Student: A histidine in one of this target's loops stands out, with a second right beside it. The target is a class I SAM-dependent RNA methyltransferase from Streptomyces, possibly just one domain, and the binder is a 64-residue minibinder.

Target: VRAVMLGLLPRKNDMALDLYCGVGLFAGAIGQRIGEKGAVLGIESGKRAVEDARHNLKDLDRVRIEHGKVDQVLPRTGITECDLIVLDPPRAGAGKATVKHLSSLGARRIAYVACDPAALARDLAYFRDGGYRVRTLRAFDLFPMTHHVECVAILEPIK

Starting binder: MMTPEEALEYDKKKFKEEYGSNEEFDYAFEILLELVEILKKKGKKPEDIREMVKKAIKSIGKER

This is the structural model for those sequences.
Amino acid sequence: VRAVMLGLLPRKNDMALDLYCGVGLFAGAIGQRIGEKGAVLGIESGKRAVEDARHNLKDLDRVRIEHGKVDQVLPRTGITECDLIVLDPPRAGAGKATVKHLSSLGARRIAYVACDPAALARDLAYFRDGGYRVRTLRAFDLFPMTHHVECVAILEPIK
Amino acid sequence: MMTPEEALEYDKKKFKEEYGSNEEFDYAFEILLELVEILKKKGKKPEDIREMVKKAIKSIGKER
């Protein structure tokens, strides 16, 4: 959470997306900082996770959680721009079409949380094609007895 | 025994022989190299880094 929030630096009135949001950890952290004119939309496909996220975040009036697959829900929202994006996609990654869509929203910072190096590498290449460079890349070896590495990439517009 | 960087270059070469090259693949390989350097600084064992790289490049080739 700390690396993501330090990379995003939410501001009052920001409009943010939390994609593949799970129980809403990032949506909640962002929602506490953006004030009454900001908004956070979380999207999550797991019904139980959505229920937990809505319960956990019930006191944050500016945070909404939508149930569904990101590639299906996000286009239906009508959202054409936002200030911040955080995504924590499944092992397969977000995919080229989704990344192209996210790149079109004009976010000033994108935080990509990954557990799979291949998906990270592929999706970051797609983001580069969409006009985003890697500002910082950090790795956390949360399970030292395994090959698993958690990564956080903070992206910013090239220009 | 190859260093993680040498293993990455070997696996990258094999990948290009099978799938060709393009700017997206090249950038993806640059990201993997950066991750290798980070993990080395964190003290992760070279054999674990090499295994991660091998799996990642193989996975990139299987994503179609």

Tutor: That is the target's His147. Every residue we discuss above 90 is the target's, and the rest are the binder's. Structures and binding effects alike are predictions from computer-generated interfaces, not measurements.

Student: Does Tyr27 to Met, with Asp48 to Glu, weaken or strengthen binding?

Tutor: It weakens predicted binding greatly. In the baseline, our best design so far, Tyr27 in helix 2 lies against the target's Leu124, Ala125 and Arg128, and Asp48 in helix 3 touches His147. This candidate has no reliable placement, so neither edit can be singled out.

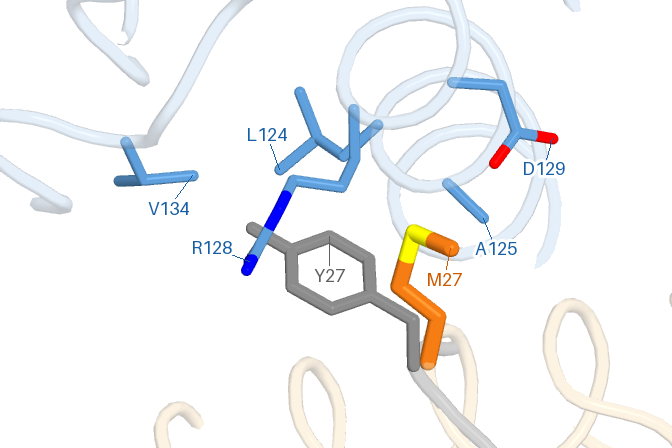
Tyr27 to Met, overlaid on the baseline pose near Leu124, Ala125 and Arg128, with the old side chain gray, the new orange and target residues blue. Here and below, any dashes link polar atoms that lie close in one sampled model; the text follows the consensus of the predictions, so the two can differ.

Student: I'd welcome your opinion on whether Ala28 to Met, Leu35 to Trp and Lys42 to Tyr push affinity up or down.

Tutor: Down, in the model. Met28 reaches beyond Ala121 to Arg122 and Ala125, Trp35 adds Leu120, and Tyr42 stays on Ala139. But binder Glu24 loses its salt bridge to Lys96, despite a new one from Glu23 to Arg128. The added bulk may shift helix 2.

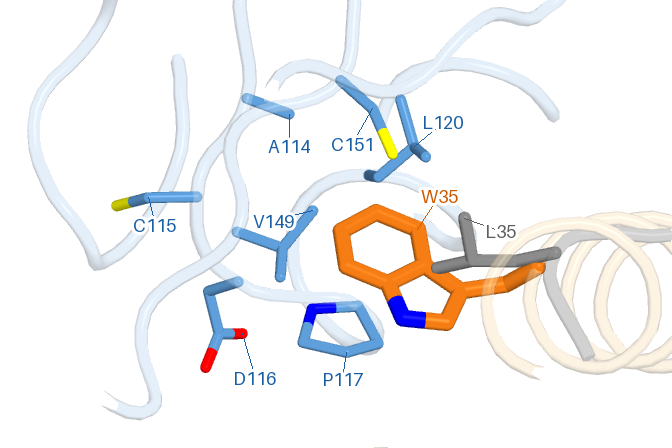
Leu35 to Trp beside target Pro117, Leu120 and Cys151.

Student: Do Glu34 to Lys, Lys44 to Arg and Met52 to Gln improve binding?

Tutor: No, predicted binding is worse. Lys34 only grazes Leu137. Arg44, in the binder's loop, keeps the salt bridge to Asp141 but loses the hydrogen bond to Thr146's backbone. Gln52 trades nonpolar contact with Pro117 for a bond to His147's backbone. Either loss could matter.

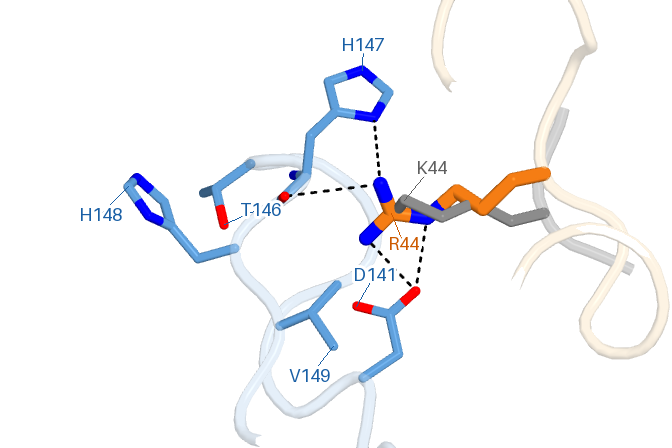
Lys44 to Arg near target Asp141, Thr146 and His147.

Student: Is Glu34 to Lys, with Lys45 to Pro and Asp48 to Asn, a gain-of-affinity combination?

Tutor: Yes, predicted affinity improves, and this becomes the baseline. Lys34 again grazes Leu137. Position 45, previously without steady contact, now rests on Pro144 and Met145. Asn48 leaves His147 and hydrogen-bonds to the backbone of those same two residues. Its amide can donate hydrogen bonds where aspartate cannot, and proline may stiffen the loop, though the edits share the credit.

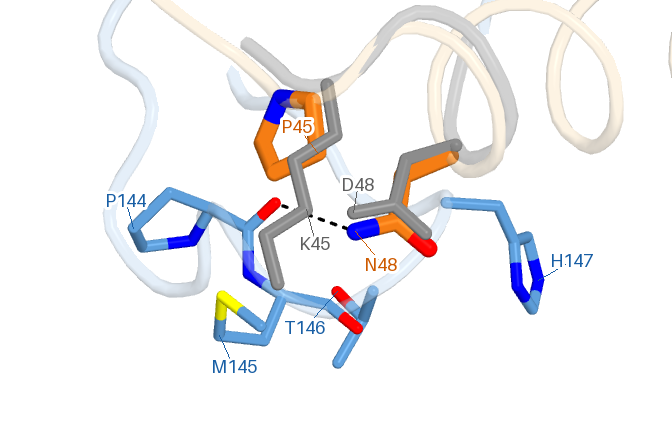
Asp48 to Asn and Lys45 to Pro against target Pro144, Met145 and Thr146.

Student: Do Ala28 to Tyr, Glu51 to Phe and Met52 to Ala weaken or strengthen binding?

Tutor: They weaken it sharply in the prediction, leaving no dependable pose. Tyrosine may not fit where Ala28 meets Ala121, phenylalanine cannot make Glu51's hydrogen bond to His147, and alanine gives up most of the side chain that touched Pro117.

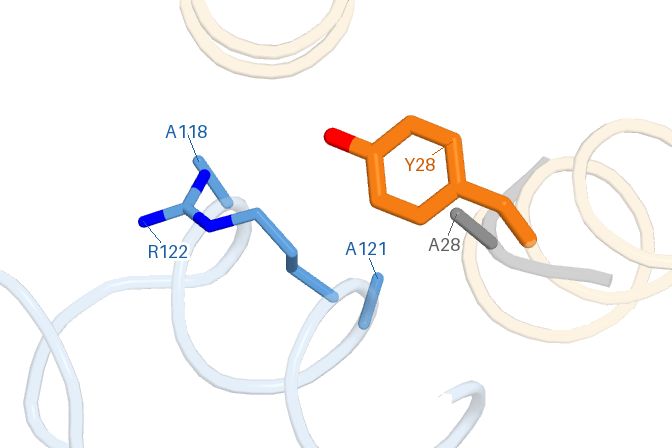
Ala28 to Tyr near target Ala118, Ala121 and Arg122.

Student: Would Asn22 to Ser and Phe25 to Asp push affinity up or down?

Tutor: Up, as computed, and both are carried forward. Neither position touches the target steadily before or after, so contacts don't explain it. Serine and aspartate often stabilize the start of a helix, which might help helix 2.

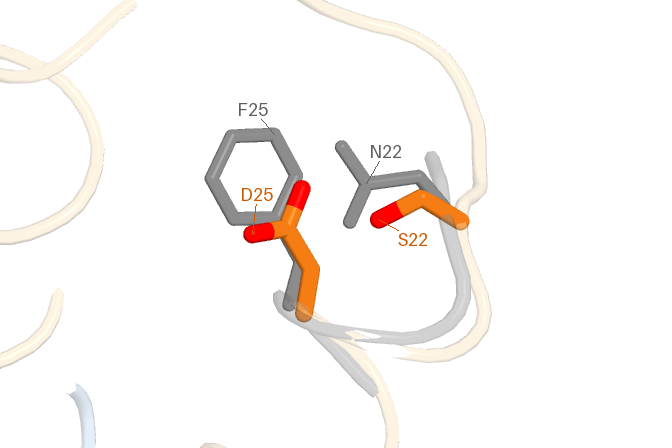
Asn22 to Ser and Phe25 to Asp, with no target residue near enough to draw.

Student: Do Leu32 to Asp, Ala56 to Lys and Ile60 to Phe improve binding?

Tutor: No, predicted binding is far worse, and the placement is uncertain. Leu32 and Ala56 cover the target's nonpolar Pro117, Ala118 and Ala121, while Ile60 touches Ala118 and Arg122. Burying charges on that patch is probably costly.

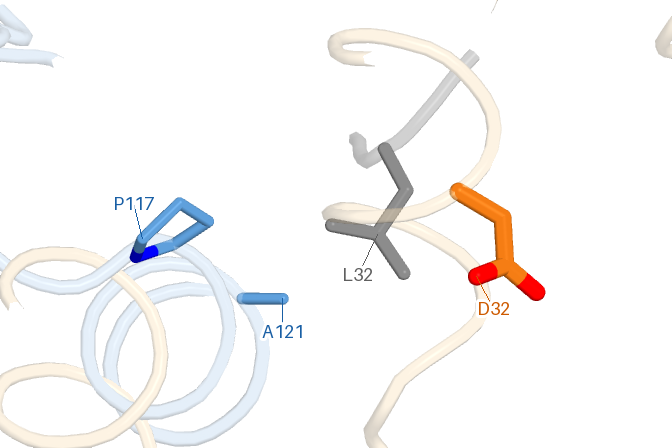
Leu32 to Asp, overlaid on the baseline pose beside target Pro117 and Ala121.

Student: Are Tyr27 to Val, Ile31 to Trp and Asn48 to Tyr a gain in affinity?

Tutor: No, expected affinity falls steeply, with no trustworthy pose. Valine offers less surface than Tyr27, tryptophan may crowd Ile31's place on Ala121 and Leu124, and Tyr48 lacks the amide that bonded to Pro144's backbone.

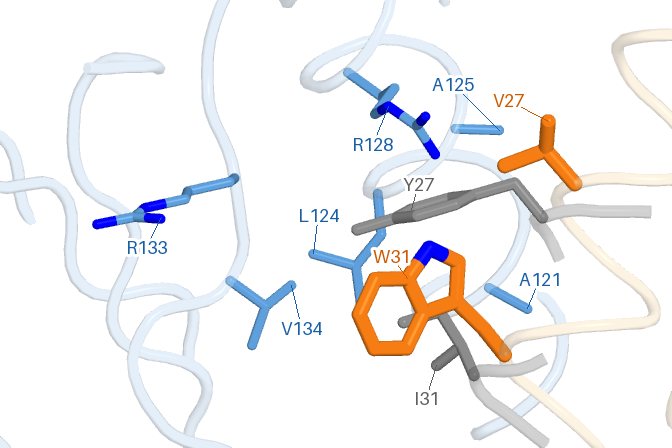
Ile31 to Trp and Tyr27 to Val near target Ala121, Leu124, Ala125 and Arg128.

Student: Do Ala28 to Tyr, Lys34 to Ser and Asn48 to Glu weaken or strengthen binding?

Tutor: They weaken modelled binding severely, and no clear pose emerges. Lys34 had little contact to lose. Tyr28 again puts a ring against Ala121, and Glu48's side chain cannot donate a hydrogen bond to the target's backbone, so I suspect those two.

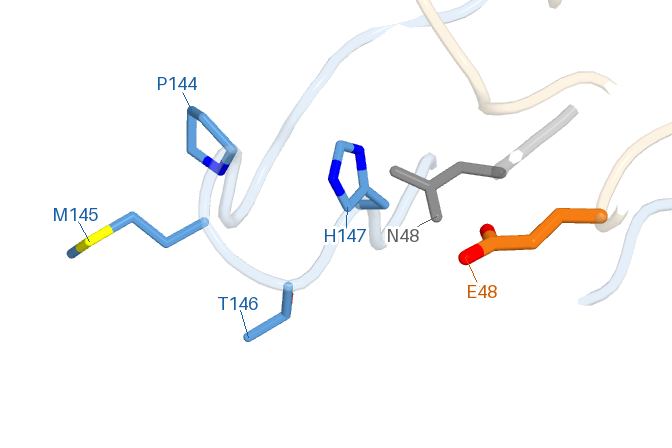
Asn48 to Glu near target Pro144, Met145 and Thr146.

Student: What's your opinion of Leu35 to Lys, Leu39 to Met and Ala56 to Met: affinity up or down?

Tutor: Far down, by prediction, without a credible pose. Leu35 sits among Pro117, Leu137 and Cys151, an unlikely home for a charge. The methionines could also disturb Leu39's fit against Val149 and Ala56's against Ala118.

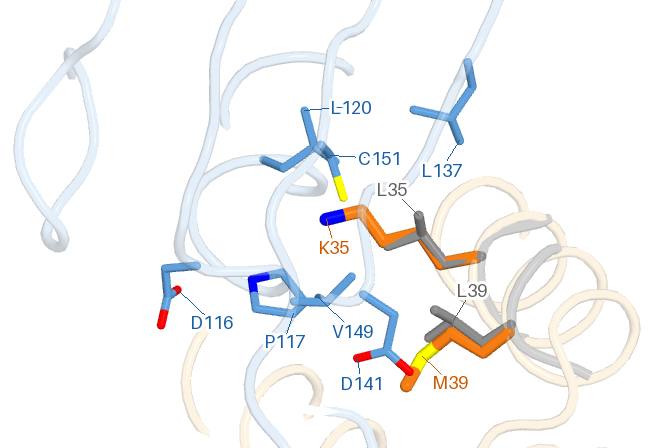
Leu35 to Lys and Leu39 to Met, overlaid on the baseline pose near target Pro117, Leu137, Val149 and Cys151.

Student: Do Tyr27 to Phe, Ile31 to Leu and Lys55 to Leu improve binding?

Tutor: No, computed binding is much worse. Phe27 keeps tyrosine's neighbours, Leu31 adds Leu120, and Leu55 still touches His147. However, Glu24 loses Lys96 and Tyr126, and Ala28 leaves Ala121. Even conservative edits may unseat this end of helix 2.

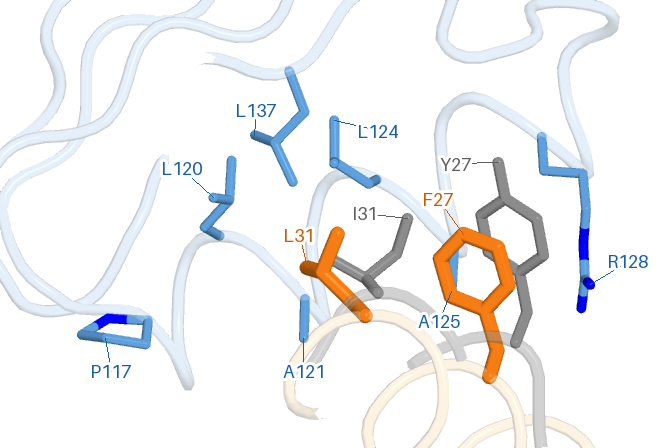
Tyr27 to Phe and Ile31 to Leu against target Leu120, Ala121, Leu124 and Arg128.

Student: Is Tyr27 to Gln, with Ile60 to Val, a gain-of-affinity pair?

Tutor: No, it greatly reduces predicted affinity. Gln27 keeps Ala125 and Arg128 but loses Leu124, while the shorter Val60 leaves Ala118 and hardly reaches Arg122. Both seem to bury less nonpolar surface.

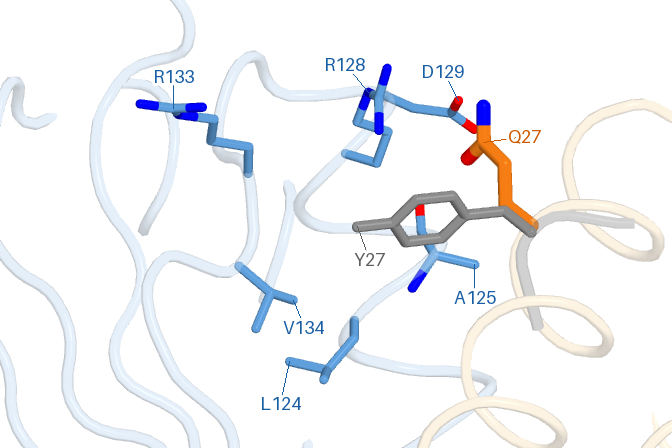
Tyr27 to Gln near target Leu124, Ala125 and Arg128.

Student: Do Tyr27 to Glu and Lys44 to Met weaken or strengthen binding?

Tutor: They weaken it in the model. Glu27 also loses Leu124. Met44 still touches Asp141, but without lysine's charged tip it forfeits the salt bridge and the hydrogen bonds to the backbone of Thr146 and His148.

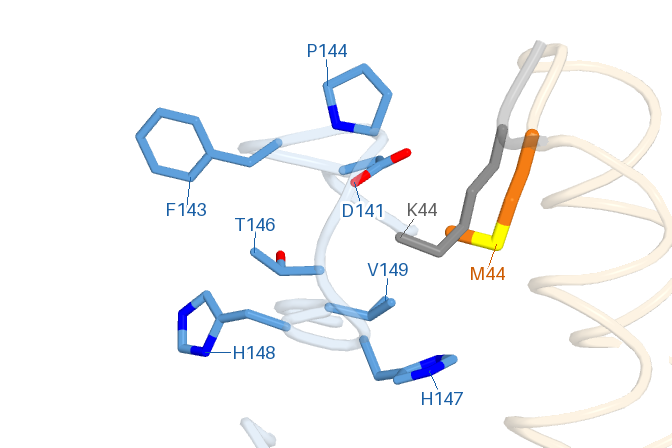
Lys44 to Met near target Asp141, Thr146, His147 and His148.

Student: Would you say Pro45 to Val and Ser59 to His push affinity up or down?

Tutor: Down, the prediction says. Val45 loses proline's light touch on Pro144. His59 spreads across Ala92, Ala118, Ala119 and Arg122 but gives up serine's hydrogen bond to Arg122. Leu32 and Leu35 also come off Pro117 and Cys151, respectively, so the new contacts may cost a better fit elsewhere.

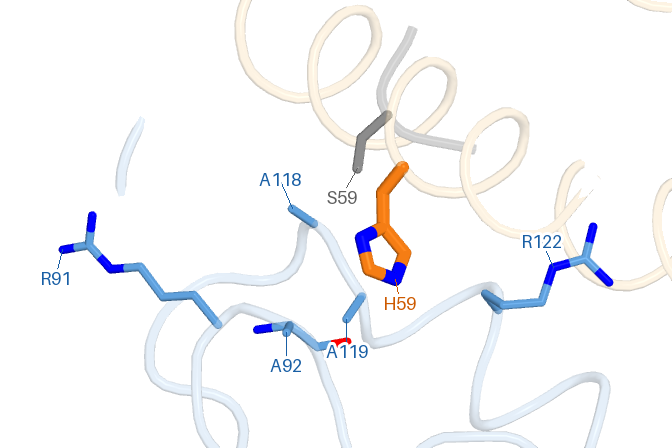
Ser59 to His near target Ala92, Ala118, Ala119 and Arg122.

Student: Do Met1 to Ser, Glu37 to Arg and Ile60 to Leu improve binding?

Tutor: Yes, predicted binding improves, giving a new baseline. Positions 1 and 37 make no steady target contact either way. Leu60 keeps Arg122 but loses Ala118, and Leu35 loses Leu137, so the contacts don't account for the gain.

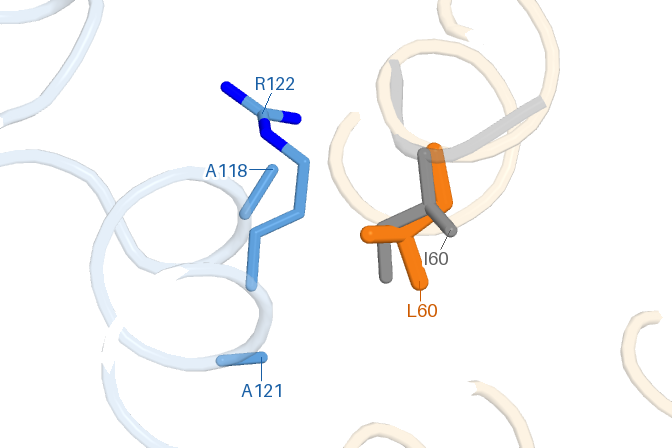
Ile60 to Leu near target Ala118, Ala121 and Arg122.

Student: Are Ala28 to Asp, Leu35 to Lys and Lys55 to Arg a gain in affinity?

Tutor: No, computed affinity drops heavily, with no convincing pose. Asp28 and Lys35 bring charges where the baseline has nonpolar contacts with Ala121, Pro117 and Cys151. That seems a likelier cause than Arg55 replacing a lysine hydrogen-bonded to His147.

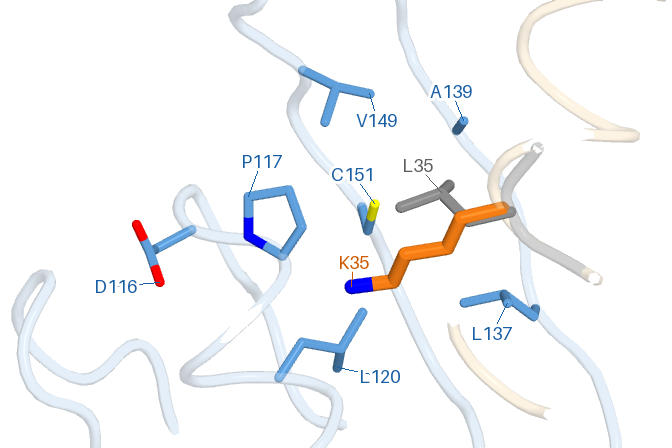
Leu35 to Lys, overlaid on the baseline pose among target Pro117, Leu137 and Cys151.

Student: Which design comes out best?

Tutor: The current baseline, which carries Ser1, Ser22, Asp25, Lys34, Arg37, Pro45, Asn48 and Leu60. It is predicted to bind far better than the start, with a confidently modelled interface.

Final binder: SMTPEEALEYDKKKFKEEYGSSEEDDYAFEILLKLVRILKKKGKPPENIREMVKKAIKSLGKER

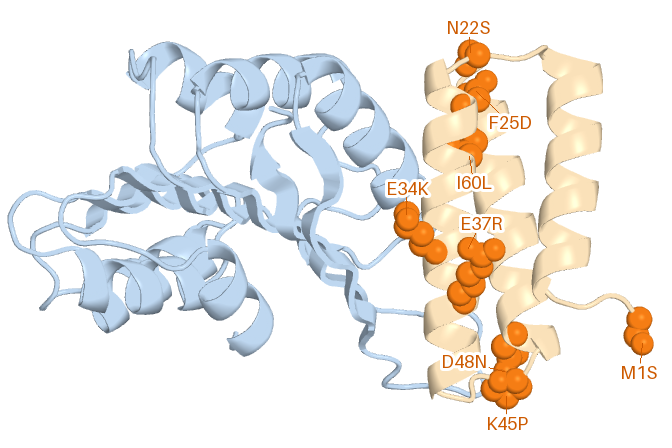
The final complex, with the target pale blue, the binder pale orange and side chains changed from the start as orange spheres.

Student: So what does this target want from a binder?

Tutor: The predictions favor a close nonpolar fit against the target's helix: binder Ile31, Leu32, Leu35 and Met52 around Pro117, Ala121 and Leu124, with small alanines at 28 and 56. They favor tyrosine at 27, across Leu124, Ala125 and Arg128, since every candidate replacing it fares worse.

At the target's loop, they favor Lys44 pairing with Asp141 and the nearby backbone, Pro45 on Met145, and Asn48 bonding to the backbone of Pro144 and Met145. At the edges, they favor keeping Glu24 with Lys96, Lys55 with His147 and Ser59 with Arg122.

They disfavor charges at 28, 32, 35 and 56, and extra bulk at 28, 31 and 35. Because the edits come in groups, each single-position preference remains an inference.